# Antibody substitutions against a PadR N-terminal domain

Our target is the transcription regulator PadR N-terminal domain-containing protein from Bacilli: MIPSQMLKGLLEGAILKIIQQEETYAYEISKKLNSYGFGEISEGTIYPIILRLQSNKYIKGQQKPSPQGPKRKYYTLTNEGVEQLAQFKQNWESLSKALNKLL

Our starting antibody Fv, numbered sequentially along each chain, is: VH: QVQLQQSGPRLVRPSQTLSLTCAISGDSITGEDKAYSWIRQSPSRGLEWLGRTYLGLFQENYYAVSVKSRITVNPDTSRNQFTLQLNSVTPEDTALYYCARDDVPTRDNPMSVYWGQGTLVTVSS VL: QSALTQPASVSGSPGQSITISCTGTSSDVEDLDDVSWYQQHPDKAPKVLLYDDSQRPSGVSSRFSGSKSGNTASLTISGLQAEDQADYHCSSIGKGDRQVFGGGTKLTVL

Modelled complex:
């Protein structure tokens, strides 16, 4: 179980990567985060992160029909989002390398 | 039944801090599917969103740019309420203030929105 | 002023359909996102009619429908009734997670 304070700031990059893998919506993002071992991250926790990513123009949302109910807002990465994800990967590599040297 | 009850002063002098409280009954303010907002309304500006707070896995606060330097929203889970503080008020802050709770829509549940009764605040000497 | 432009007023007769537009007009709103529509009767808090462009909360009549294309959103009220006479506000998410509102539209039912 990863502590919430360690997750703060990392979920943005994880969510960008999940959206890069396929156009998707908040419930599916929640399921994918759990499958990668981030734990159960609710749609209510993901929602404000999604709003921030949209407002920064890293993702775009569009209402589309869903096979499992009413229309849902699906998200895709913008060019700016792809660049932000690349920066996140680089920052993570630097951080994890530094921390691994210490531990 | 979820109800939002507002309280706070109706008159505040310029340069002082406006403090309004929104108390929730019928449900806890904690929970990952809830968002809490302050919105104000005046004849000259219409409806104006001031800020939104999510109390999920970690607290997320979002404030309107126009008030970002002066505003704080403070949740108090032990009293099941949250408070708006707006510093250094001027007569342009005179408005009808509302608190609101949004139930964030999920796969299974559409959005629900609950409003406080409104508090008319006058900023005047 | 408002980042979203609405007509100041519209009118219609009972049984007719009317449409209220909401158009982004500033750099704070390049394309409309998460458009919501609110109905407000005199001396009352606003009530959400639509969210996420076209979704209705529980208890809202299907006479209210919404659409969005680019930087313009529309609220359509079909089968106009006397109790629909109210102010209508649109909102959207702008830059920096700002929620922005239009100036409001007064609907008069003749």
């Amino acid at each position: 179980m990863i502590p919430s304070q360690m997750l703060k700031g990392l979920l943005e990059g994880a969510i960008l990567k999940i959206i890069q893998q396929e156009e998707t919506y908040a419930y599916e993002i929640s399921k994918k985060l759990n499958s990668y071992g981030f734990g159960e991250i609710s749609e209510g926790t993901i929602y404000p992160i999604i709003l921030r990513l949209q407002s920064n123009k890293y993702i775009k949302g569009q209402q589309k029909p869903s096979p499992q109910g009413p229309k849902r807002k699906y998200y895709t990465l913008t060019n700016e989002g792809v660049e932000q994800l690349a920066q996140f990967k680089q920052n993570w590599e630097s951080l994890s390398k530094a921390l691994n040297k210490l531990l | 039944q979820v109800q939002l009850q507002q309280s706070g002063p109706r008159l505040v002098r310029p340069s002082q801090t406006l403090s309004l409280t929104c108390a929730i009954s019928g449900d806890s303010i904690t929970g990952e599917d809830k968002a809490y907002s302050w919105i104000r309304q005046s004849p000259s500006r219409g409806l104006e969103w001031l800020g939104r707070t999510y109390l999920g896995l970690f607290q997320e606060n979002y404030y309107a740019v126009s008030v970002k330097s002066r505003i704080t929203v403070n949740p108090d889970t032990s009293r099941n309420q949250f408070t708006l503080q707006l510093n250094s008020v001027t007569p342009e802050d005179t408005a009808l203030y509302y608190c609101a709770r949004d139930d964030v829509p999920t796969r299974d549940n559409p959005m629900s929105v609950y409003w406080g009764q409104g508090t008319l605040v006058t900023v005047s000497s | 002023q408002s980042a979203l432009t609405q007509p100041a007023s519209v009118s219609g007769s009972p049984g007719q359909s009317i449409t209220i537009s909401c158009t982004g007009t500033s750099s704070d709103v390049e394309d409309l996102d998460d458009v919501s529509w609110y109905q407000q009767h005199p001396d009352k808090a606003p009530k959400v009619l639509l969210y996420d462009d076209s979704q209705r909360p529980s208890g809202v009549s299907s006479r209210f429908s919404g659409s969005k294309s680019g930087n313009t959103a529309s609220l359509t009220i079909s089968g106009l009734q006397a109790e629909d006479q109210a102010d209508y506000h649109c909102s959207s998410i702008g830059k920096g997670d700002r929620q922005v509102f239009g100036g409001g539209t007064k609907l008069t039912v003749l």

Every structure and outcome here reflects a computed view of the interface, and none is a laboratory measurement.

## Light-chain D52S

With light-chain D52S installed, we have a binder predicted to be about equivalent to the start. This CDR-L2 aspartate uses its backbone to hydrogen-bond with target Q63, which serine only brushes. Heavy-chain Y62 also loses its hydrogen bond to target R52. But heavy-chain Y54 and F58 add packing, and light-chain D33 gains a salt bridge with target K73, so the changes may cancel. The starting design remains the current lead.

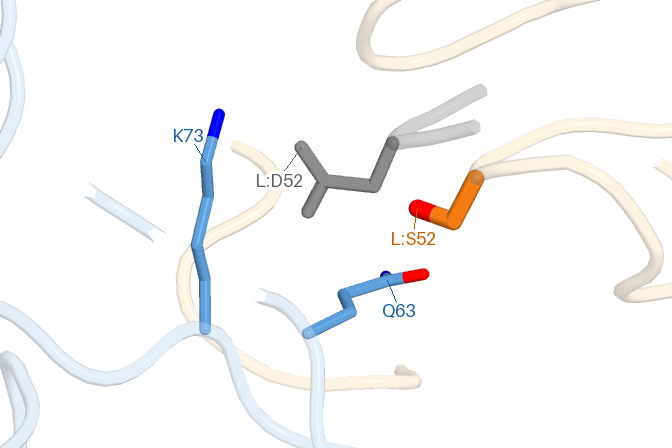
Light-chain D52S beside target Q63 and K73, with the old side chain gray, the new one orange and target residues blue. Dashes in these pictures mark polar contacts in a single prediction; only those that persist from model to model count as bonds in the text.

## Heavy-chain E60V and R107E

If you make heavy-chain E60V and R107E, predicted binding stays roughly put. In CDR-H2, valine still rests against target P48 but gives up the salt bridge with target R52. In CDR-H3, glutamate keeps arginine's contact with target Y27 and its backbone hydrogen bond to target E43. Its negative charge pairs with target R72, though it also sits close to the like charge of target E43. This looks like an even trade, and we keep neither substitution.

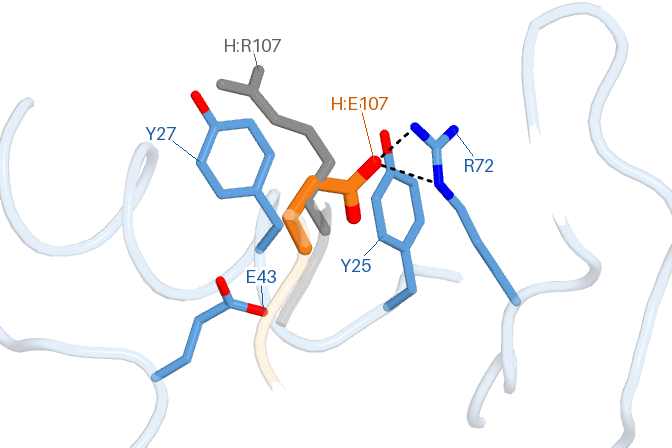
Heavy-chain R107E with target Y27, E43 and R72.

## Heavy-chain V104M and light-chain D97W

Should we combine heavy-chain V104M with light-chain D97W, recognition is expected to continue much as before. In CDR-H3, valine lies against target G44 and Y47, while methionine holds only the tyrosine. In CDR-L3, tryptophan exchanges a backbone hydrogen bond to target S55 for nonpolar contact with target P48 and L51. Other light-chain contacts appear, but heavy-chain F58 lets go of target L11. With no clear net gain, the current lead stands.

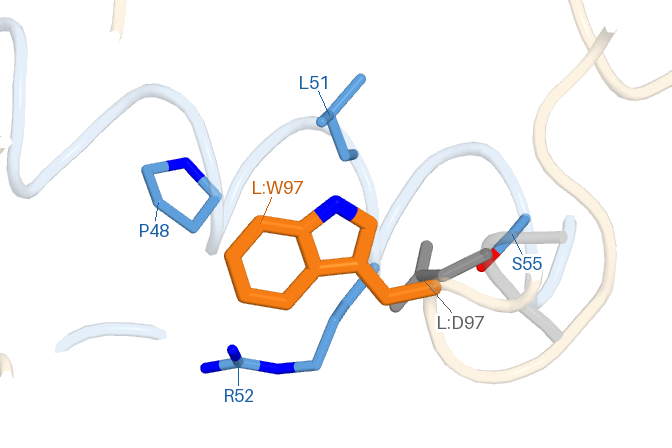
Light-chain D97W with target P48, L51, R52 and S55.

## Heavy-chain G56F

The heavy-chain G56F variant is predicted to bind less tightly than the current lead. This CDR-H2 glycine has no consistent contact with the target, and the variant cannot be placed reliably, so contacts don't explain the result. Glycine allows tight turns and takes little room, and the loop may need either property. We keep the glycine.

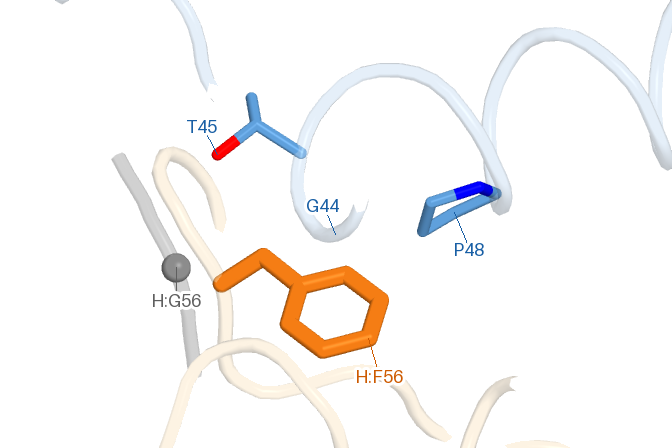
Heavy-chain G56F near target G44, T45 and P48.

## Heavy-chain E32Q and light-chain D34G

With heavy-chain E32Q and light-chain D34G installed, the model gives us a comparable binder. In CDR-H1, glutamine preserves the hydrogen bond to target S42, though not the packing, so that bond seems to need no charge. In CDR-L1, glycine forfeits the salt bridge with target K73. Light-chain D33 and D52 both take up that lysine, which may cover the loss. We carry neither substitution forward.

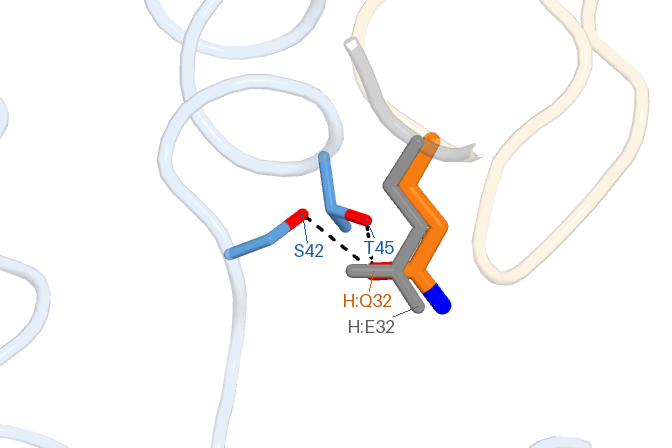
Heavy-chain E32Q with target S42 and T45.

## Light-chain D34N

If you make light-chain D34N, predicted binding goes up. Aspartate's salt bridge with target K73 gives way to hydrogen bonds from asparagine to target Q54 and K73. Now look at the neighbors: light-chain D53 forms a salt bridge with that lysine, light-chain D33 hydrogen-bonds to target Q54, and light-chain Q55 settles against target Q63. A neutral side chain here may allow a broader network while another acid supplies the charge. This variant becomes the current lead.

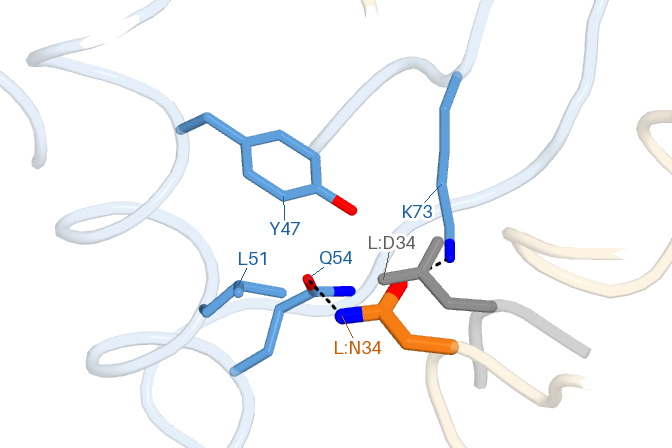
Light-chain D34N with target L51, Q54 and K73.

## Heavy-chain E32D and L57Y

Should we make heavy-chain E32D and L57Y, recognition is predicted to improve. The shorter aspartate keeps the hydrogen bonds that glutamate now makes to target S42 and T45. In CDR-H2, tyrosine retains leucine's contacts with target S4 and T45 and also reaches target I41. That extra reach is a plausible explanation, but the substitutions arrive together and we cannot divide the credit. Both join the current lead.

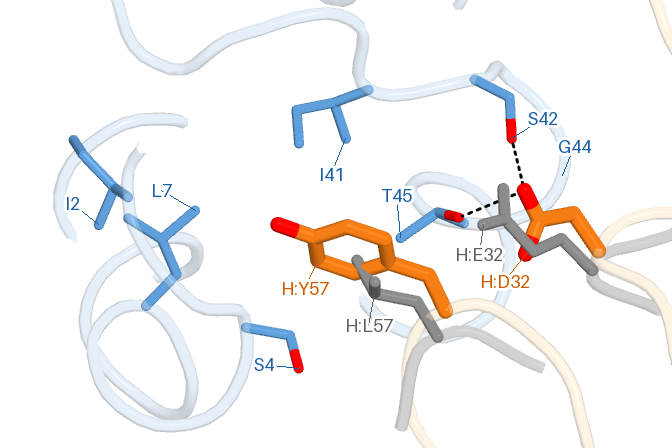
Heavy-chain L57Y and E32D with target S4, I41, S42 and T45.

## Light-chain N34M

The light-chain N34M variant is computed to bind about as tightly as the current lead. In that lead's structure, the asparagine now only grazes target L51, Q54 and K73. Methionine fits against the first two, and light-chain D52 gains a hydrogen bond to target Q63, but light-chain D53 loses its salt bridge with target K73. The position seems to accept either neutral side chain. We stay with asparagine.

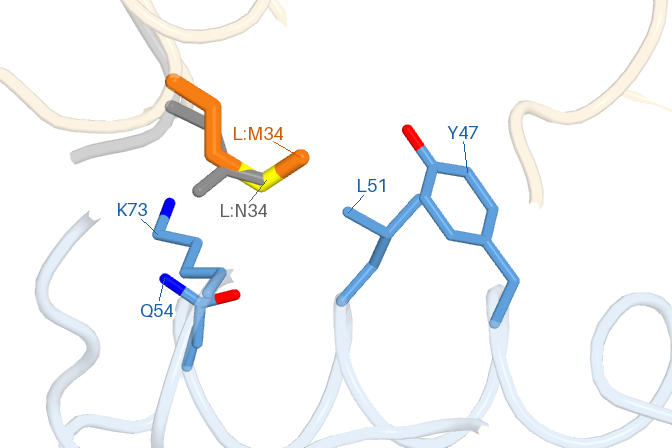
Light-chain N34M with target L51, Q54 and K73.

## Heavy-chain P105A and light-chain S54K

With heavy-chain P105A and light-chain S54K installed, we get a far inferior predicted binder. The CDR-H3 proline sits against target Y47, while the CDR-L2 serine skims target Q63 and K71. The variant has no dependable placement, so we can only infer causes. Alanine may loosen a loop that proline stiffens, and lysine may be repelled by target K71. We leave both substitutions behind.

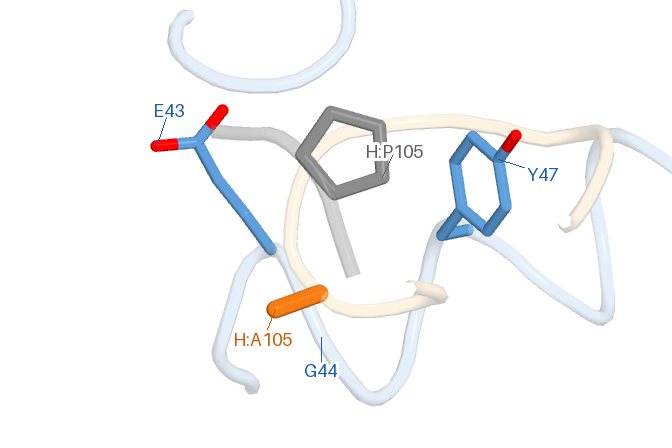
Heavy-chain P105A laid onto the earlier design's pose, with target E43, G44 and Y47.

## Heavy-chain R107Y and light-chain Q55T

If you make heavy-chain R107Y and light-chain Q55T, predicted binding drops sharply. Arginine's contacts with target Y27, E43 and R72 disappear, and tyrosine lies against target Y47 instead. In CDR-L2, glutamine hydrogen-bonds to target Q63 and the backbone of target K71, whereas the shorter threonine finds no lasting partner.

The whole antibody shifts. It gains some packing, but heavy-chain D32, Y57 and Y62 each lose an interaction. Either original residue may help hold the orientation, and we keep both.

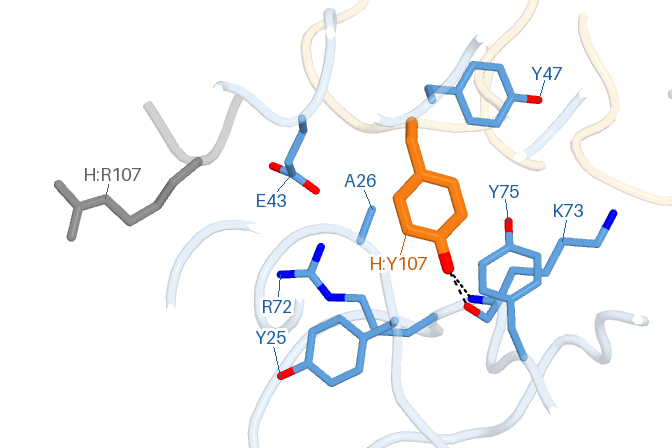
Heavy-chain R107Y, with the old binder laid onto the new pose, near target E43, Y47 and R72.

## Heavy-chain Y57T and T106A

Should we make heavy-chain Y57T and T106A, recognition is expected to deteriorate. The new threonine touches and hydrogen-bonds to target T45, but lacks tyrosine's reach to target S4 and I41. In CDR-H3, alanine gives up most of the old threonine's contact with target E43. The salt bridge from light-chain D53 to target K73 goes too. Two smaller side chains probably cover too little surface, and the current lead is unchanged.

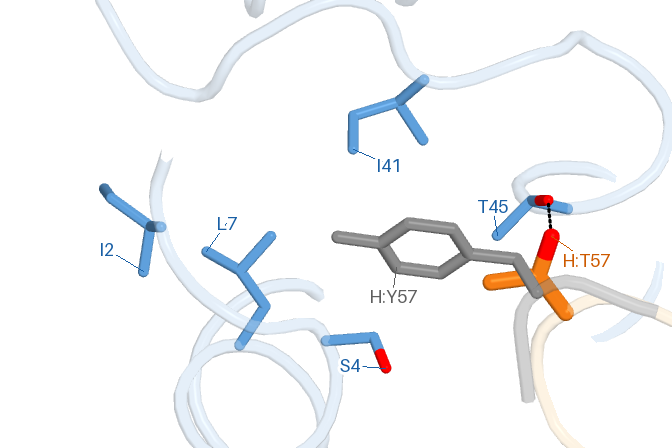
Heavy-chain Y57T with target S4, L7, I41 and T45.

## Light-chain G94L and D97F

The variant with light-chain G94L and D97F is predicted to bind more tightly than the current lead. Neither original CDR-L3 residue has a steady partner at this point. Leucine only brushes target S55, while phenylalanine lies against target L51 and R52, whose hydrocarbon portions suit an aromatic ring. Light-chain N34 also closes on target L51, and the backbone of light-chain D31 hydrogen-bonds to target K57.

Remember that an earlier step put tryptophan at light-chain 97, alongside heavy-chain V104M, with no clear gain. Ring shape or the accompanying substitution may therefore matter. We carry both new residues forward.

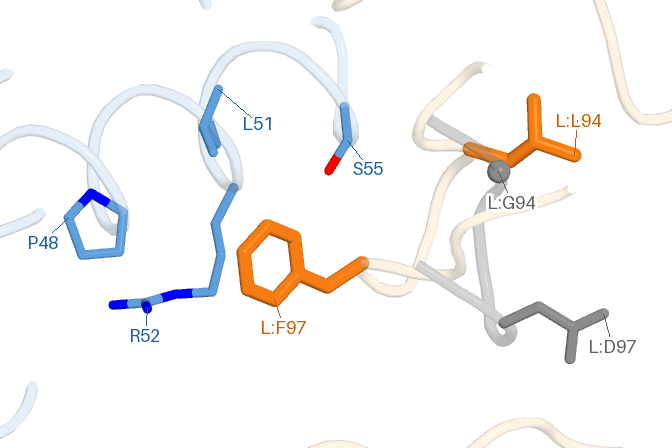
Light-chain D97F and G94L, with the old binder laid onto the new pose, near target L51, R52 and S55.

## Heavy-chain F58V and R107E

With heavy-chain F58V and R107E installed, the model gives us an inferior binder. The CDR-H2 phenylalanine spans target S4, L7, K8, L11 and T45, and valine keeps only the lysine. Heavy-chain Y57 and light-chain Q55 lose some packing as well. Glutamate behaves as before, holding target Y27 and E43 and pairing with target R72. Since it was tolerated in an earlier step, the missing ring is the likelier cause, although neither step isolates it. We adopt neither substitution.

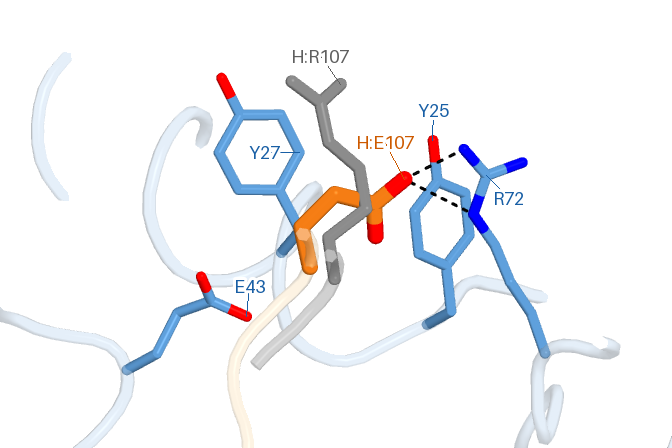
Heavy-chain R107E with target Y25, Y27, E43 and R72.

## Heavy-chain V104N and light-chain K95L

If you make heavy-chain V104N and light-chain K95L, computed binding falls a long way. Valine rests on target G44 and Y47, while the CDR-L3 lysine lightly touches target S55 and N56. No trustworthy arrangement emerges for the variant. A polar amide may be a poor fit where valine and methionine are both accommodated, but we cannot rule out the light-chain substitution. The current lead stays.

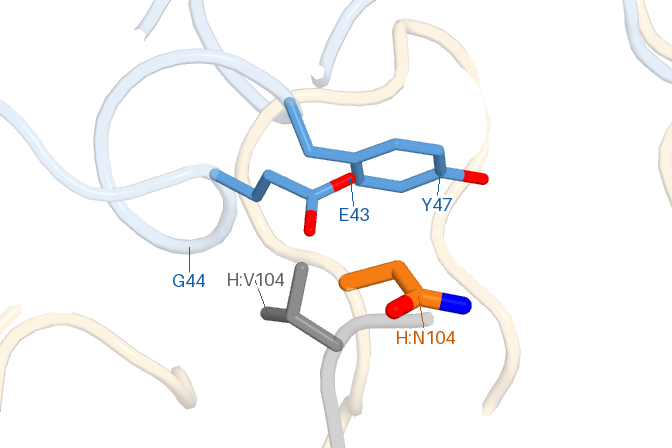
Heavy-chain V104N laid onto the earlier design's pose, with target E43, G44 and Y47.

## Heavy-chain Y57L and R107F

Should we make heavy-chain Y57L and R107F, recognition is predicted to deteriorate severely. Tyrosine now covers target S4, L7, I41 and T45, and arginine engages target Y27, E43 and R72. The variant's placement is too uncertain to show what replaces those contacts. Leucine may cover less surface, and a rigid ring may fit poorly where flexible arginine or glutamate can lie. We keep neither substitution.

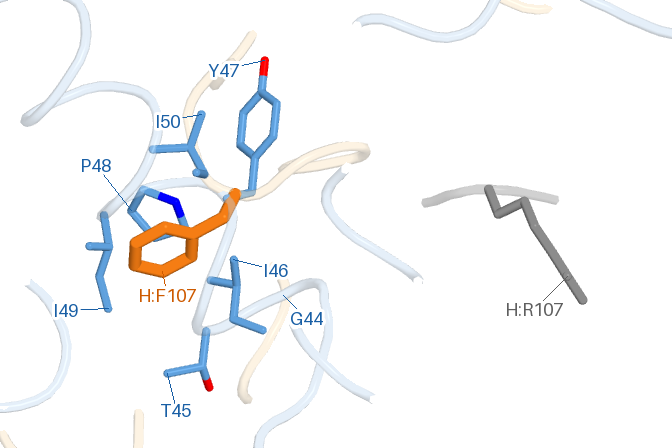
Heavy-chain R107F laid onto the earlier design's pose, with target residues G44 through I50.

## Heavy-chain Q59Y

The heavy-chain Q59Y variant is expected to bind about as tightly as the current lead. Glutamine and tyrosine both make only glancing contact with target K8, so this CDR-H2 position seems to offer a ring little to work with. We retain glutamine.

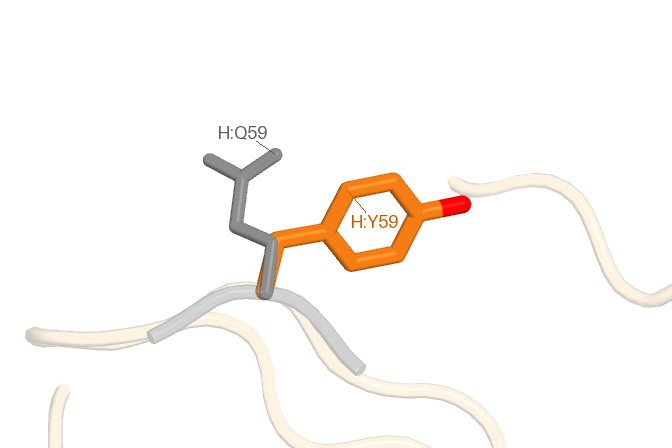
Heavy-chain Q59Y, with no target residue close enough to be drawn.

## Heavy-chain E32D and L57Y with light-chain D34N, G94L and D97F

These five substitutions give our best design, which is predicted to bind far better than the start and has a confidently modelled interface.

Here is its sequence: VH: QVQLQQSGPRLVRPSQTLSLTCAISGDSITGDDKAYSWIRQSPSRGLEWLGRTYLGYFQENYYAVSVKSRITVNPDTSRNQFTLQLNSVTPEDTALYYCARDDVPTRDNPMSVYWGQGTLVTVSS VL: QSALTQPASVSGSPGQSITISCTGTSSDVEDLDNVSWYQQHPDKAPKVLLYDDSQRPSGVSSRFSGSKSGNTASLTISGLQAEDQADYHCSSILKGFRQVFGGGTKLTVL

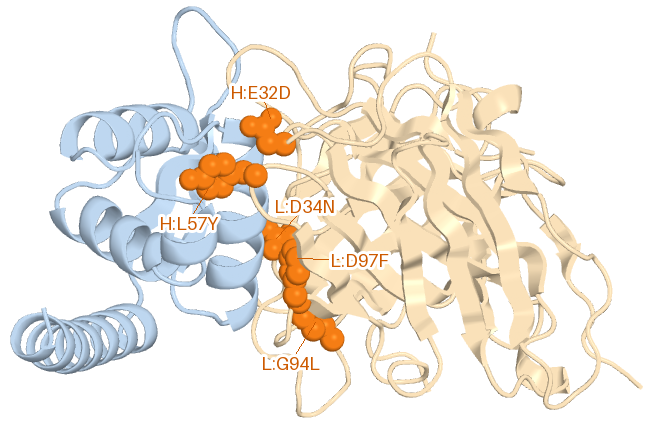
The whole final complex, with the target pale blue, the binder pale orange and the side chains that differ from the start as orange spheres.

So what does this target want? The predictions favor aromatic side chains at heavy-chain 57 and 58, spread over the target helix from S4 to L11 and over target I41 and T45. In CDR-H3, they favor nonpolar heavy-chain V104 and P105 against target Y47, threonine at heavy-chain 106 against target E43, and a flexible side chain at heavy-chain 107 beside target Y27 and R72. In CDR-L3, they favor light-chain F97 against target L51 and R52, accompanied by light-chain L94.

Polar contacts surround that packing. Heavy-chain D32 hydrogen-bonds to target S42, and heavy-chain E60 and Y62 hold target R52. Light-chain aspartates 31, 33, 52 and 53 meet target K57, K60 and K73, while light-chain Q55 engages target Q63. At light-chain 34, asparagine is preferred to aspartate, and methionine does about as well as asparagine.

The predictions argue against phenylalanine in place of heavy-chain G56. With less certainty, because these substitutions come in pairs, they also argue against shrinking heavy-chain 57, 58, 105 or 106, making heavy-chain 104 polar, or putting a ring at heavy-chain 107. The same caution applies to light-chain S54K, Q55T and K95L.